Mutating a minibinder against phosphopantetheine adenylyltransferase

The target was phosphopantetheine adenylyltransferase: MTKKIAVFPGSFDPFTNGHLDTVKRASRLFDEVVVAAMTNTSKKPLFSSEEKLALISESTAGLPNVKAMAAPKRLTVEFARSIGAQFMIRGIRNVADFGYEADIATVNHDLDPEIETVFLLADKQYDALSSTIIKEVAAFGGDVHRFVPAPVEAALYAKLGDAHQTK

The starting binder was: MRREEYLAIFQLAEEVVKRDGIDILFRIVFTADQEEYFDEFKQYFLNKGAEILEEIGDNIVILKHKGKAVNLIKEEDEEEEEQ

Co-folded model of the target and the binder:
């Protein structure tokens, strides 16, 4: 029996409840899900690679077939191939944004037809949130409890100097 | 949906695609409560000139789009599959 391994790539700076929902759904569909934290080369990340992996691992601890990995700077299909994955997971929110995602999936198919993109349509409650918006809300002292897993919430307050988090 | 049932649905879609000698470009998976989005994406591809290759029950539509397959897959409600 060939294991069905899927890669879920992203910056995850931070990992959000939308990302967690995608991982939970993927964990029911595949034998193993690798959450691949991609190396950010053009912006200063809020969390280090080590911090991202810890936060993802803590947030997915209830999912035994999920693990976190740091992905090197290379094409995502090359990384997927290097770990024996046959699938890449992309979360999509609606048909309006799908054209862009379809173009990326087409390029990835051309690069390696043996690796298939599987789109998971996000729950509507996550439609408007992004890691960038969540960081802005936290930086202004806003409550991000609803948007991120608990370990990520605590880490955001610690990084961004929330007045309610003195330690 | 139980993972075994989901994998069987994946395999059925692969068999149809192999029968017709085309590649799968990608798949889109919807939950049971996303039925309106399932219909919206189906219409999106039909409007772009895709053709229906196969419909399998209420849960799978296999489309031919620019010479390749696009599979739309809707999960069944997990409460109905609990036992």
């Amino acid at each position: 029996m060939t294991k069905k391994i899927a890669v879920f790539p992203g910056s995850f700076d931070p990992f959000t409840n939308g990302h967690l929902d995608t991982v939970k759904r993927a964990s029911r569909l595949f034998d193993e899900v690798v959450v691949a934290a991609m190396t950010n080369t053009s912006k200063k990340p809020l969390f280090s690679s080590e911090e991202k992996l810890a936060l993802i691992s803590e947030s997915t601890a209830g999912l035994p077939n999920v693990k976190a990995m740091a992905a090197p700077k290379r094409l995502t299909v090359e990384f997927a191939r290097s770990i024996g994955a046959q699938f890449m997971i992309r979360g999509i929110r609606n048909v309006a944004d799908f054209g862009y995602e379809a173009d990326i999936a087409t390029v990835n198919h051309d690069l390696d037809p043996e690796i298939e993109t599987v789109f998971l349509l996000a729950d509507k409650q996550y439609d408007a949130l992004s890691s960038t918006i969540i960081k802005e809300v936290a930086a202004f002292g806003g409550d991000v409890h609803r948007f991120v897993p608990a370990p990520v919430e605590a880490a955001l307050y610690a990084k961004l100097g929330d007045a309610h988090q003195t330690k | 949906m139980r993972r075994e049932e989901y994998l069987a649905i994946f395999q059925l879609a692969e068999e149809v695609v192999k029968r017709d000698g085309i590649d799968i470009l990608f798949r889109i998976v919807f939950t049971a409560d996303q039925e309106e989005y399932f219909d919206e994406f189906k219409q999106y591809f039909l409007n772009k000139g895709a053709e229906i290759l196969e419909e399998i029950g209420d849960n799978i539509v296999i489309l031919k789009h620019k010479g390749k397959a696009v599979n739309l897959i809707k999960e069944e409600d997990e409460e109905e599959e609990e036992q």

All structures and effects on binding described here were predicted by a model, and none was measured.

The first round changed Phe26 to Lys and Arg27 to Tyr in the binder's first strand. Phe26 lay among the target's Phe98, Ala102, Ala105, Thr117 and Phe119, while Arg27 formed a salt bridge with target Glu116 and backbone hydrogen bonds with Thr117 and Phe119. The variant underperformed badly in silico, and the starting design remained the reference, the best so far. No reliable binding arrangement emerged. Placing a charge in a largely nonpolar pocket probably contributed, as may losing the salt bridge.

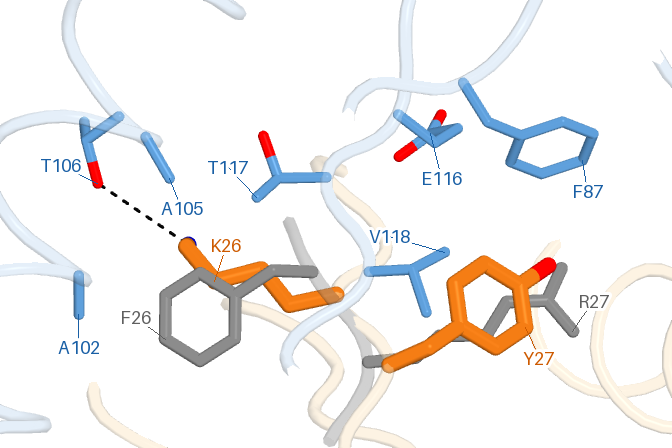
Phe26 to Lys and Arg27 to Tyr near target Ala102, Ala105 and Glu116, with old side chains gray, new ones orange and target residues blue. These views use one predicted model apiece and draw its polar contacts as dashes; only those that persist from model to model count as bonds in the text.

Round two changed Arg27 to Thr and Val29 to Trp. Like Arg27, binder Val29 paired with the target's backbone, at Phe119 and Leu121, and it also touched Leu120. The predicted effect was negative, and neither mutation was kept. Thr27 hydrogen-bonded to target Glu116 and Trp29 reached target Leu29 and Val118, but the binder shifted and lost its pairing with Thr117 and Leu121. The bulky indole may have displaced the strand.

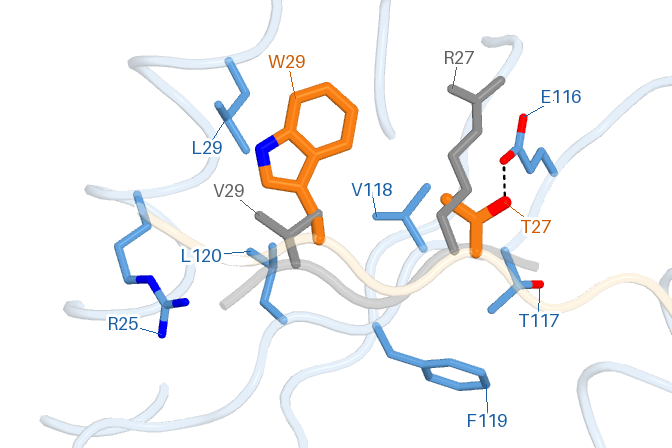
Arg27 to Thr and Val29 to Trp beside target Leu29, Glu116 and Leu120.

In round three, the binder's Tyr6 went to Phe and Glu75 to Gln. Tyr6, in the first helix, rested on target Leu29, and Glu75, in a loop, formed a salt bridge with target Arg28. This design outperformed the reference in silico and replaced it. Phe6 stayed on Leu29, which Gln75 only grazed, and binder Arg3 gained contact with target Leu29 and Phe30. A ring without a hydroxyl may suit that nonpolar patch, although neither mutation was tested alone.

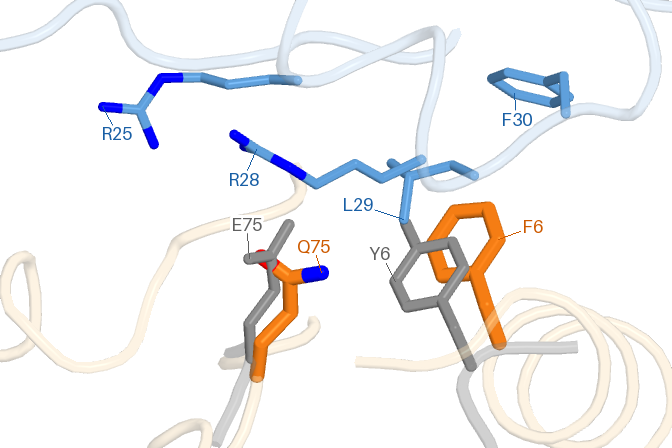
Tyr6 to Phe and Glu75 to Gln with target Arg28, Leu29 and Phe30.

Round four changed Phe10 to Val and Glu14 to Arg in the binder's first helix. Phe10 touched target Phe87 and Val118, and Glu14 sat near the similarly charged target Glu116. The pair was expected to help and entered the reference. Val10 retained the Phe87 contact, while Arg14 formed a salt bridge with Glu116. Turning repulsion into attraction was the likeliest explanation, though the smaller valine may also have mattered.

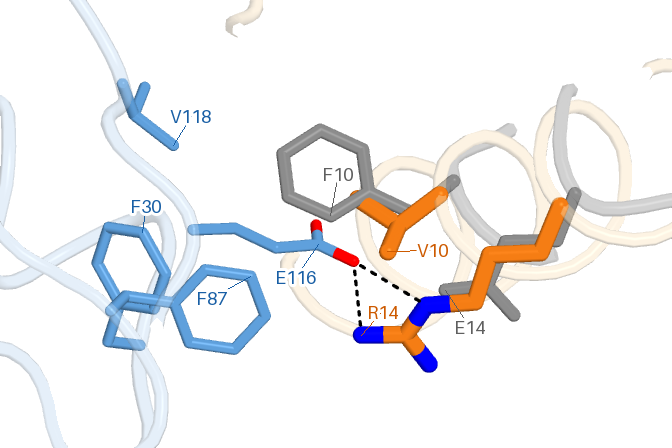
Phe10 to Val and Glu14 to Arg facing target Phe87, Glu116 and Val118.

Arg3 to His and Phe41 to Val followed in round five. Binder Arg3 bonded to the backbone of target Ser27 and Phe30 and paired with Asp31. Phe41, in the second helix, nestled among target Ile92, Asn94, Val95, Phe98 and Leu121. The predicted effect was strongly negative, so the reference stood. His3 still hydrogen-bonded to Asp31, but Val41 merely brushed Val95, suggesting that a vacated hydrophobic pocket was the larger cost.

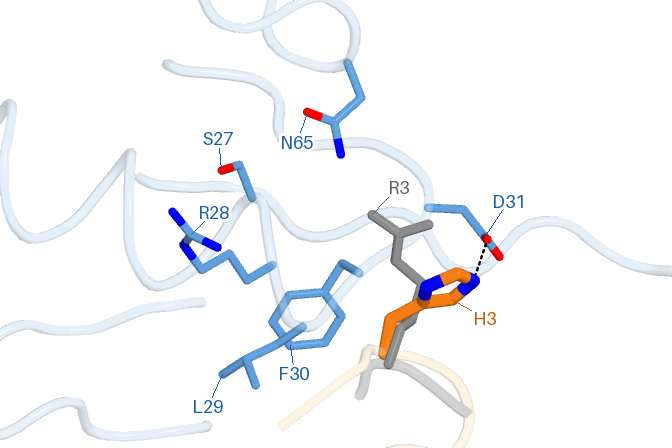
Arg3 to His near target Ser27, Phe30 and Asp31.

Round six changed Phe6 to Trp and Arg27 to Lys. The binder's Phe6 lay against target Leu29 and Phe30, while Arg27 engaged target Glu116 and Val118. These mutations were expected to hurt considerably and were dropped. Trp6 kept the same neighbors, and Lys27 preserved the salt bridge and backbone pairing, though it left Val118. Such modest differences did not explain the size of the effect.

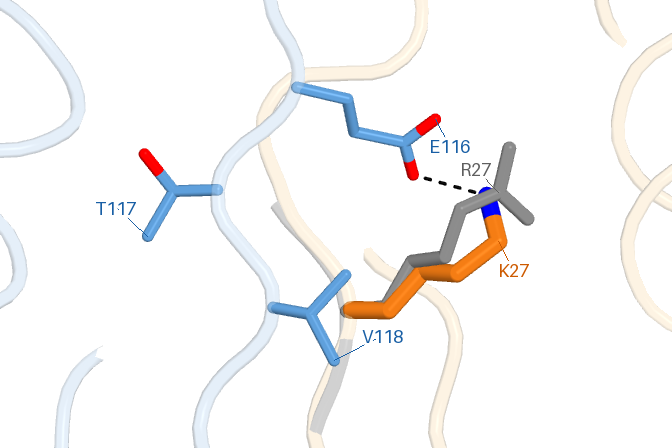
Arg27 to Lys beside target Glu116, Thr117 and Val118.

In round seven, Arg14 went to Glu and Lys48 to Arg. Binder Arg14 had been paired with target Glu116, whereas Lys48, in the second helix, had no lasting partner on the target. The variant underperformed in silico and was set aside. Arg48 likewise found no partner, and Glu14 again faced a negative charge, supporting the electrostatic reading of round four.

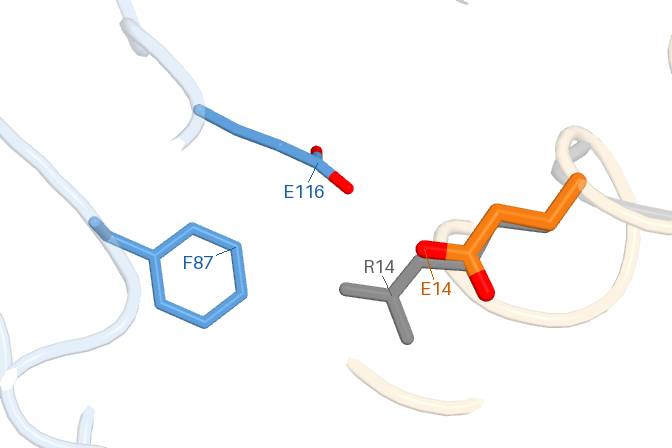
Arg14 to Glu with target Phe87 and Glu116.

Round eight changed Glu36 to Arg and Glu40 to Arg in the binder's second helix, where Glu36 formed a salt bridge with target Lys124 and Glu40 touched target Val95. The reference stayed, as the predicted effect was negative. Arg40 still met Val95, but Arg36 had no steady contact, and binder Tyr37 and Phe41 drew away from target Lys124 and Leu121, respectively. Added positive charge near Lys124 may have loosened this helix's fit.

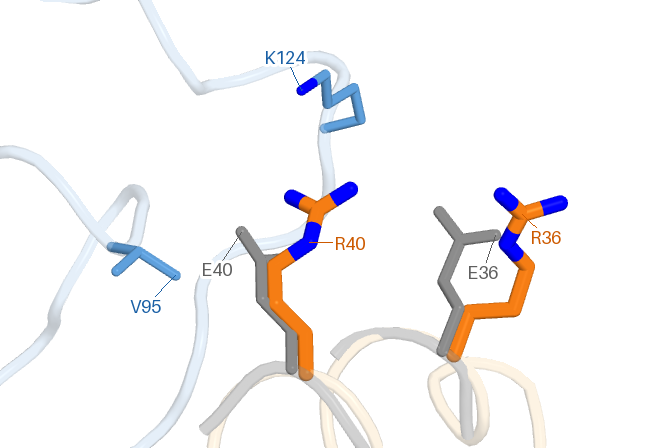
Glu36 to Arg and Glu40 to Arg near target Val95 and Lys124.

Round nine combined Asp23 to Lys, Leu25 to Ala, Phe26 to Ile and Phe45 to Tyr. The binder's loop residues Asp23 and Leu25 touched target His109, with Leu25 also on Thr106. Phe26 occupied its nonpolar pocket, and Phe45, in the second helix, met target Phe98. The predicted effect was positive, and all four passed into the reference. Lys23 formed a salt bridge with target Glu114, Ala25 paired with the backbone of target Thr117, Ile26 retained target Ala102, Ala105 and Phe119, and Tyr45 stayed on Phe98. Smaller side chains may have let the backbone pairing extend, but no single mutation could be credited.

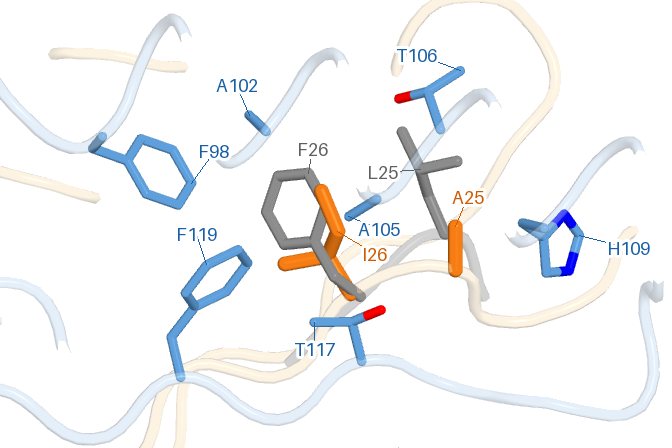
Leu25 to Ala and Phe26 to Ile among target Ala102, His109, Thr117 and Phe119.

Round ten brought Arg3 to His, Phe6 to Tyr, Thr31 to Gln and Tyr44 to Leu. Binder Arg3 and Phe6 adjoined target Leu29 and Phe30, loop residue Thr31 grazed target Arg25, and Tyr44 covered target Val95 and Phe98. The combination underperformed in silico and was discarded. Gln31 settled against Arg25, and Tyr6 and Leu44 kept their predecessors' neighbors. His3, however, lacked arginine's hydrogen bonds to the target backbone, one plausible cost among several.

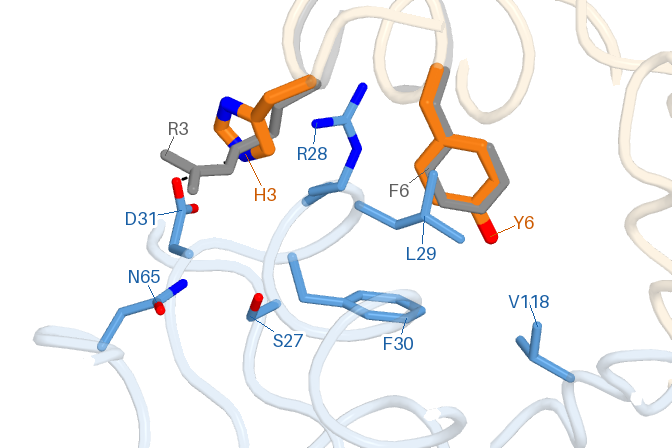
Arg3 to His and Phe6 to Tyr around target Leu29, Phe30 and Asp31.

In round eleven, Ile24 went to Leu and Tyr37 to Glu. The binder's loop residue Ile24 contacted target His109 and Glu116, while Tyr37 leaned on target Leu121 and hydrogen-bonded to Lys124. The mutations were expected to hurt, and neither was retained. Leu24 reproduced the old contacts, and Glu37 kept Leu121 while forming a salt bridge with Lys124, so the contacts offered no clear cause.

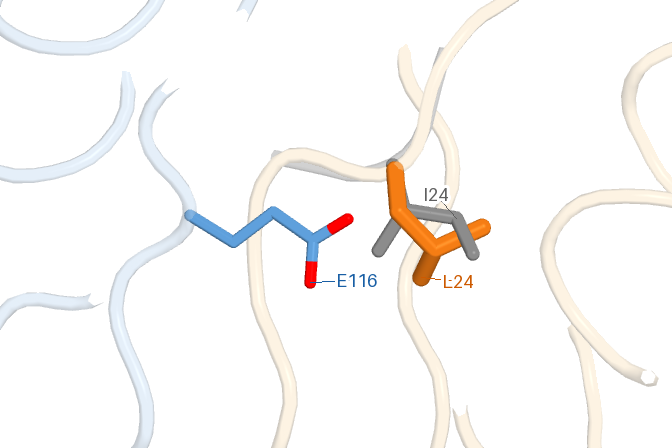
Ile24 to Leu beside target Glu116.

Round twelve changed Gln34 to Glu and Tyr44 to Met. From a binder loop, Gln34 hydrogen-bonded to the backbone of target Leu121, and from the second helix Tyr44 spanned target Val95 and Phe98. A negative predicted effect left the reference in place. Glu34 gained a salt bridge with target Arg25 but lost the backbone bond, and Met44 no longer reached Val95. Losing either the amide donor or the broad ring could have outweighed the new ion pair.

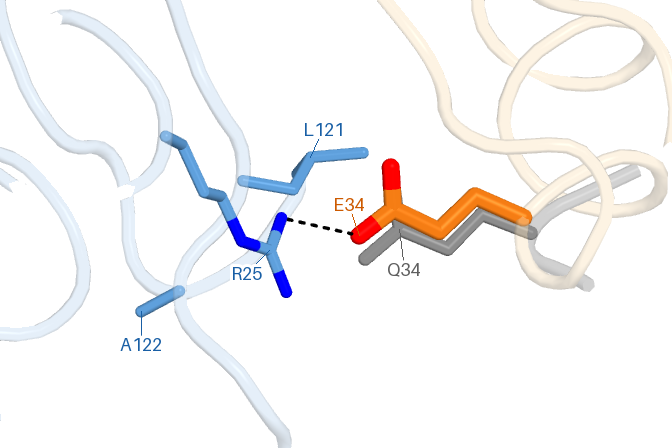
Gln34 to Glu with target Arg25, Leu121 and Ala122.

Round thirteen changed the binder's Phe30 to Met, Ala32 to Pro, Tyr37 to Glu and Glu76 to Lys. Both aromatic residues touched target Leu121, and Tyr37 also Lys124, while the other two lay in loops without steady target contact. The variant performed about as well as the reference in silico and was not adopted. Met30 and Glu37 still met Leu121, and Pro32 and Lys76 remained unengaged. Glu37 thus seemed tolerable, at least in this company.

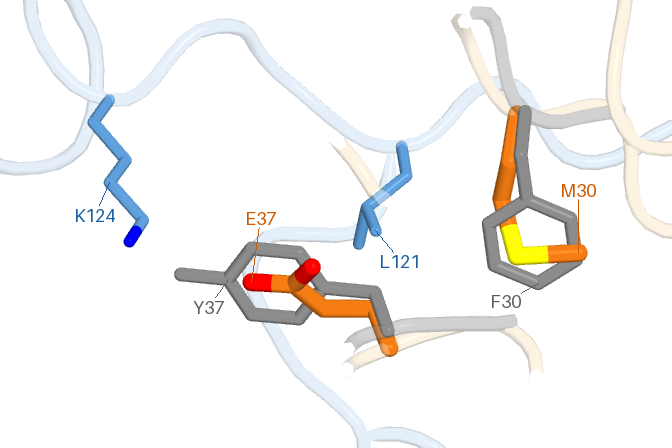
Binder Phe30 to Met and Tyr37 to Glu near target Leu121 and Lys124.

Glu4 to Lys and Thr31 to Leu made up round fourteen. Glu4, in the binder's first helix, had no persistent target contact, and Thr31 scarcely reached target Arg25. The predicted effect was roughly neutral, and the reference was unchanged. Lys4 stayed free, Leu31 lay against Arg25, and binder Val29 regained backbone pairing with target Leu121. These extra contacts apparently added little.

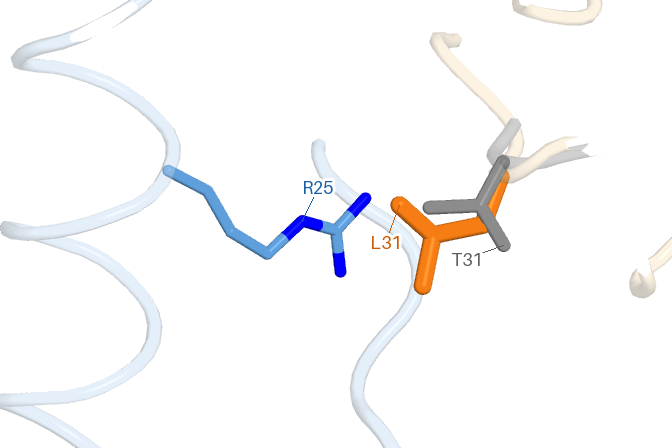
Thr31 to Leu beside target Arg25.

Round fifteen changed Leu7 to Ile and Lys23 to Asp. Leu7, in the binder's first helix, touched target Lys4, and Lys23 engaged target Pro113 and Glu114. The pair was expected neither to help nor to hurt appreciably and was not carried forward. Ile7 kept its neighbor, while Asp23 turned to target His109. This suggested that the Glu114 salt bridge was dispensable.

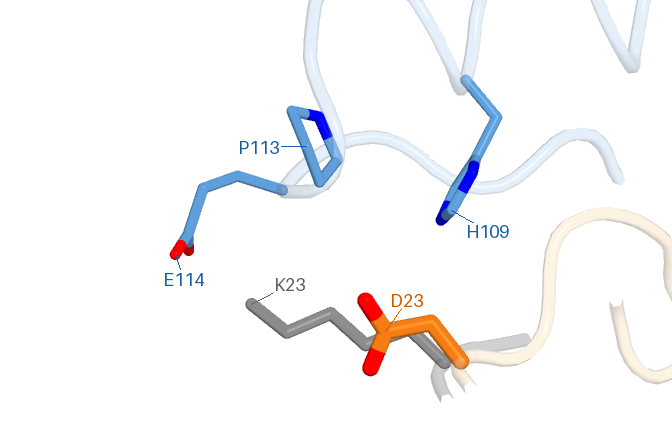
Lys23 to Asp with target His109, Pro113 and Glu114.

In round sixteen, Gln34 went to Lys and Phe41 to Val. Both binder residues had touched target Leu121, Phe41 from its pocket by target Ile92 and Val95. The design underperformed by a wide margin in silico and was dropped. The binder shifted, Val41 reached only target Phe98, and Lys34 sat near the positive target Arg25. Repulsion may have compounded the loss of aromatic packing seen in round five.

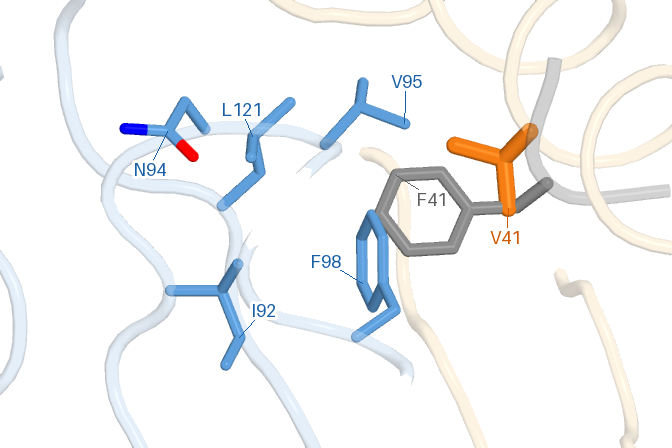
Phe41 to Val among target Ile92, Val95, Phe98 and Leu121.

Round seventeen changed the binder's Ala25 to Leu and Phe30 to Asp. Ala25 touched target His109 and paired with Thr117, while Phe30 ended the first strand against target Leu121. The predicted effect was strongly negative, and the reference held. The model could not place this variant with confidence. Because earlier references had accommodated Leu25, suspicion fell mainly on aspartate, a poor strand former that would put a charge against a hydrophobic side chain.

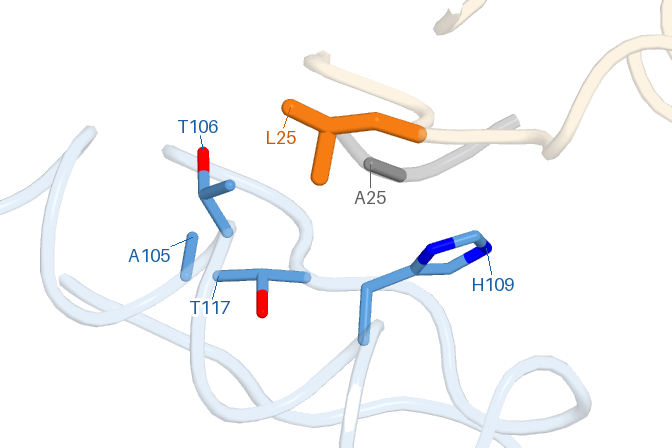
Ala25 to Leu, overlaid on the reference's pose, near target Thr106, His109 and Thr117.

Round eighteen changed Arg27 to Tyr and Val29 to Tyr. Binder Arg27 had paired with target Glu116, and Val29 had rested on target Leu120. The mutations were expected to hurt greatly and were rejected. Backbone pairing survived and Tyr29 reached target Leu29, but Tyr27 could not form the salt bridge, and binder Lys23 lost its own with target Glu114. Lost charge pairing and crowding by the rings were plausible causes.

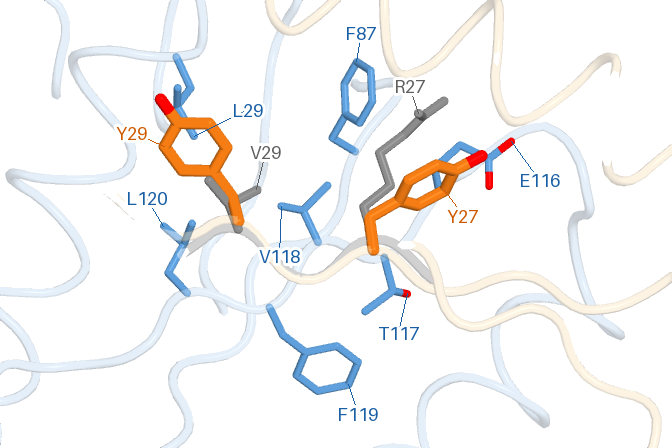
Arg27 to Tyr and Val29 to Tyr against target Leu29, Glu116, Val118 and Leu120.

The best design overall was the reference from round nine, which far outperformed the start in silico and had a confidently predicted interface. It carried Tyr6 to Phe, Phe10 to Val, Glu14 to Arg, Asp23 to Lys, Leu25 to Ala, Phe26 to Ile, Phe45 to Tyr and Glu75 to Gln.

Its sequence was: MRREEFLAIVQLAREVVKRDGIKIAIRIVFTADQEEYFDEFKQYYLNKGAEILEEIGDNIVILKHKGKAVNLIKQEDEEEEEQ

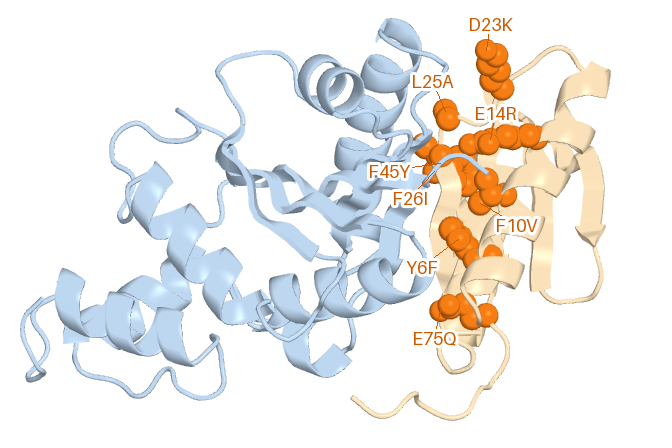
The final complex, with the target pale blue, the binder pale orange and side chains that differ from the start as orange spheres.

The predictions favored a binder strand paired with the target's backbone at Thr117 and Phe119. In and beside that strand, they favored a small Ala25, nonpolar residues at 26 and 30, a compact Val29, and Arg27, which joined Arg14 in answering target Glu116. On the binder's helices, they favored Arg3 and Phe6 by target Leu29 and Phe30, and aromatic rings at 41 and 44 over target Val95 and Phe98. A neutral hydrogen-bond donor at binder position 34 suited the backbone of target Leu121, while positions 23 and 31 appeared permissive.

The predictions disfavored charge at binder positions 26 and 30, an acid at 14, arginines at 36 and 40, large rings at 29, a small residue at 41, and every tested replacement of Arg27. Because mutations always came in groups, each of these preferences remained an inference.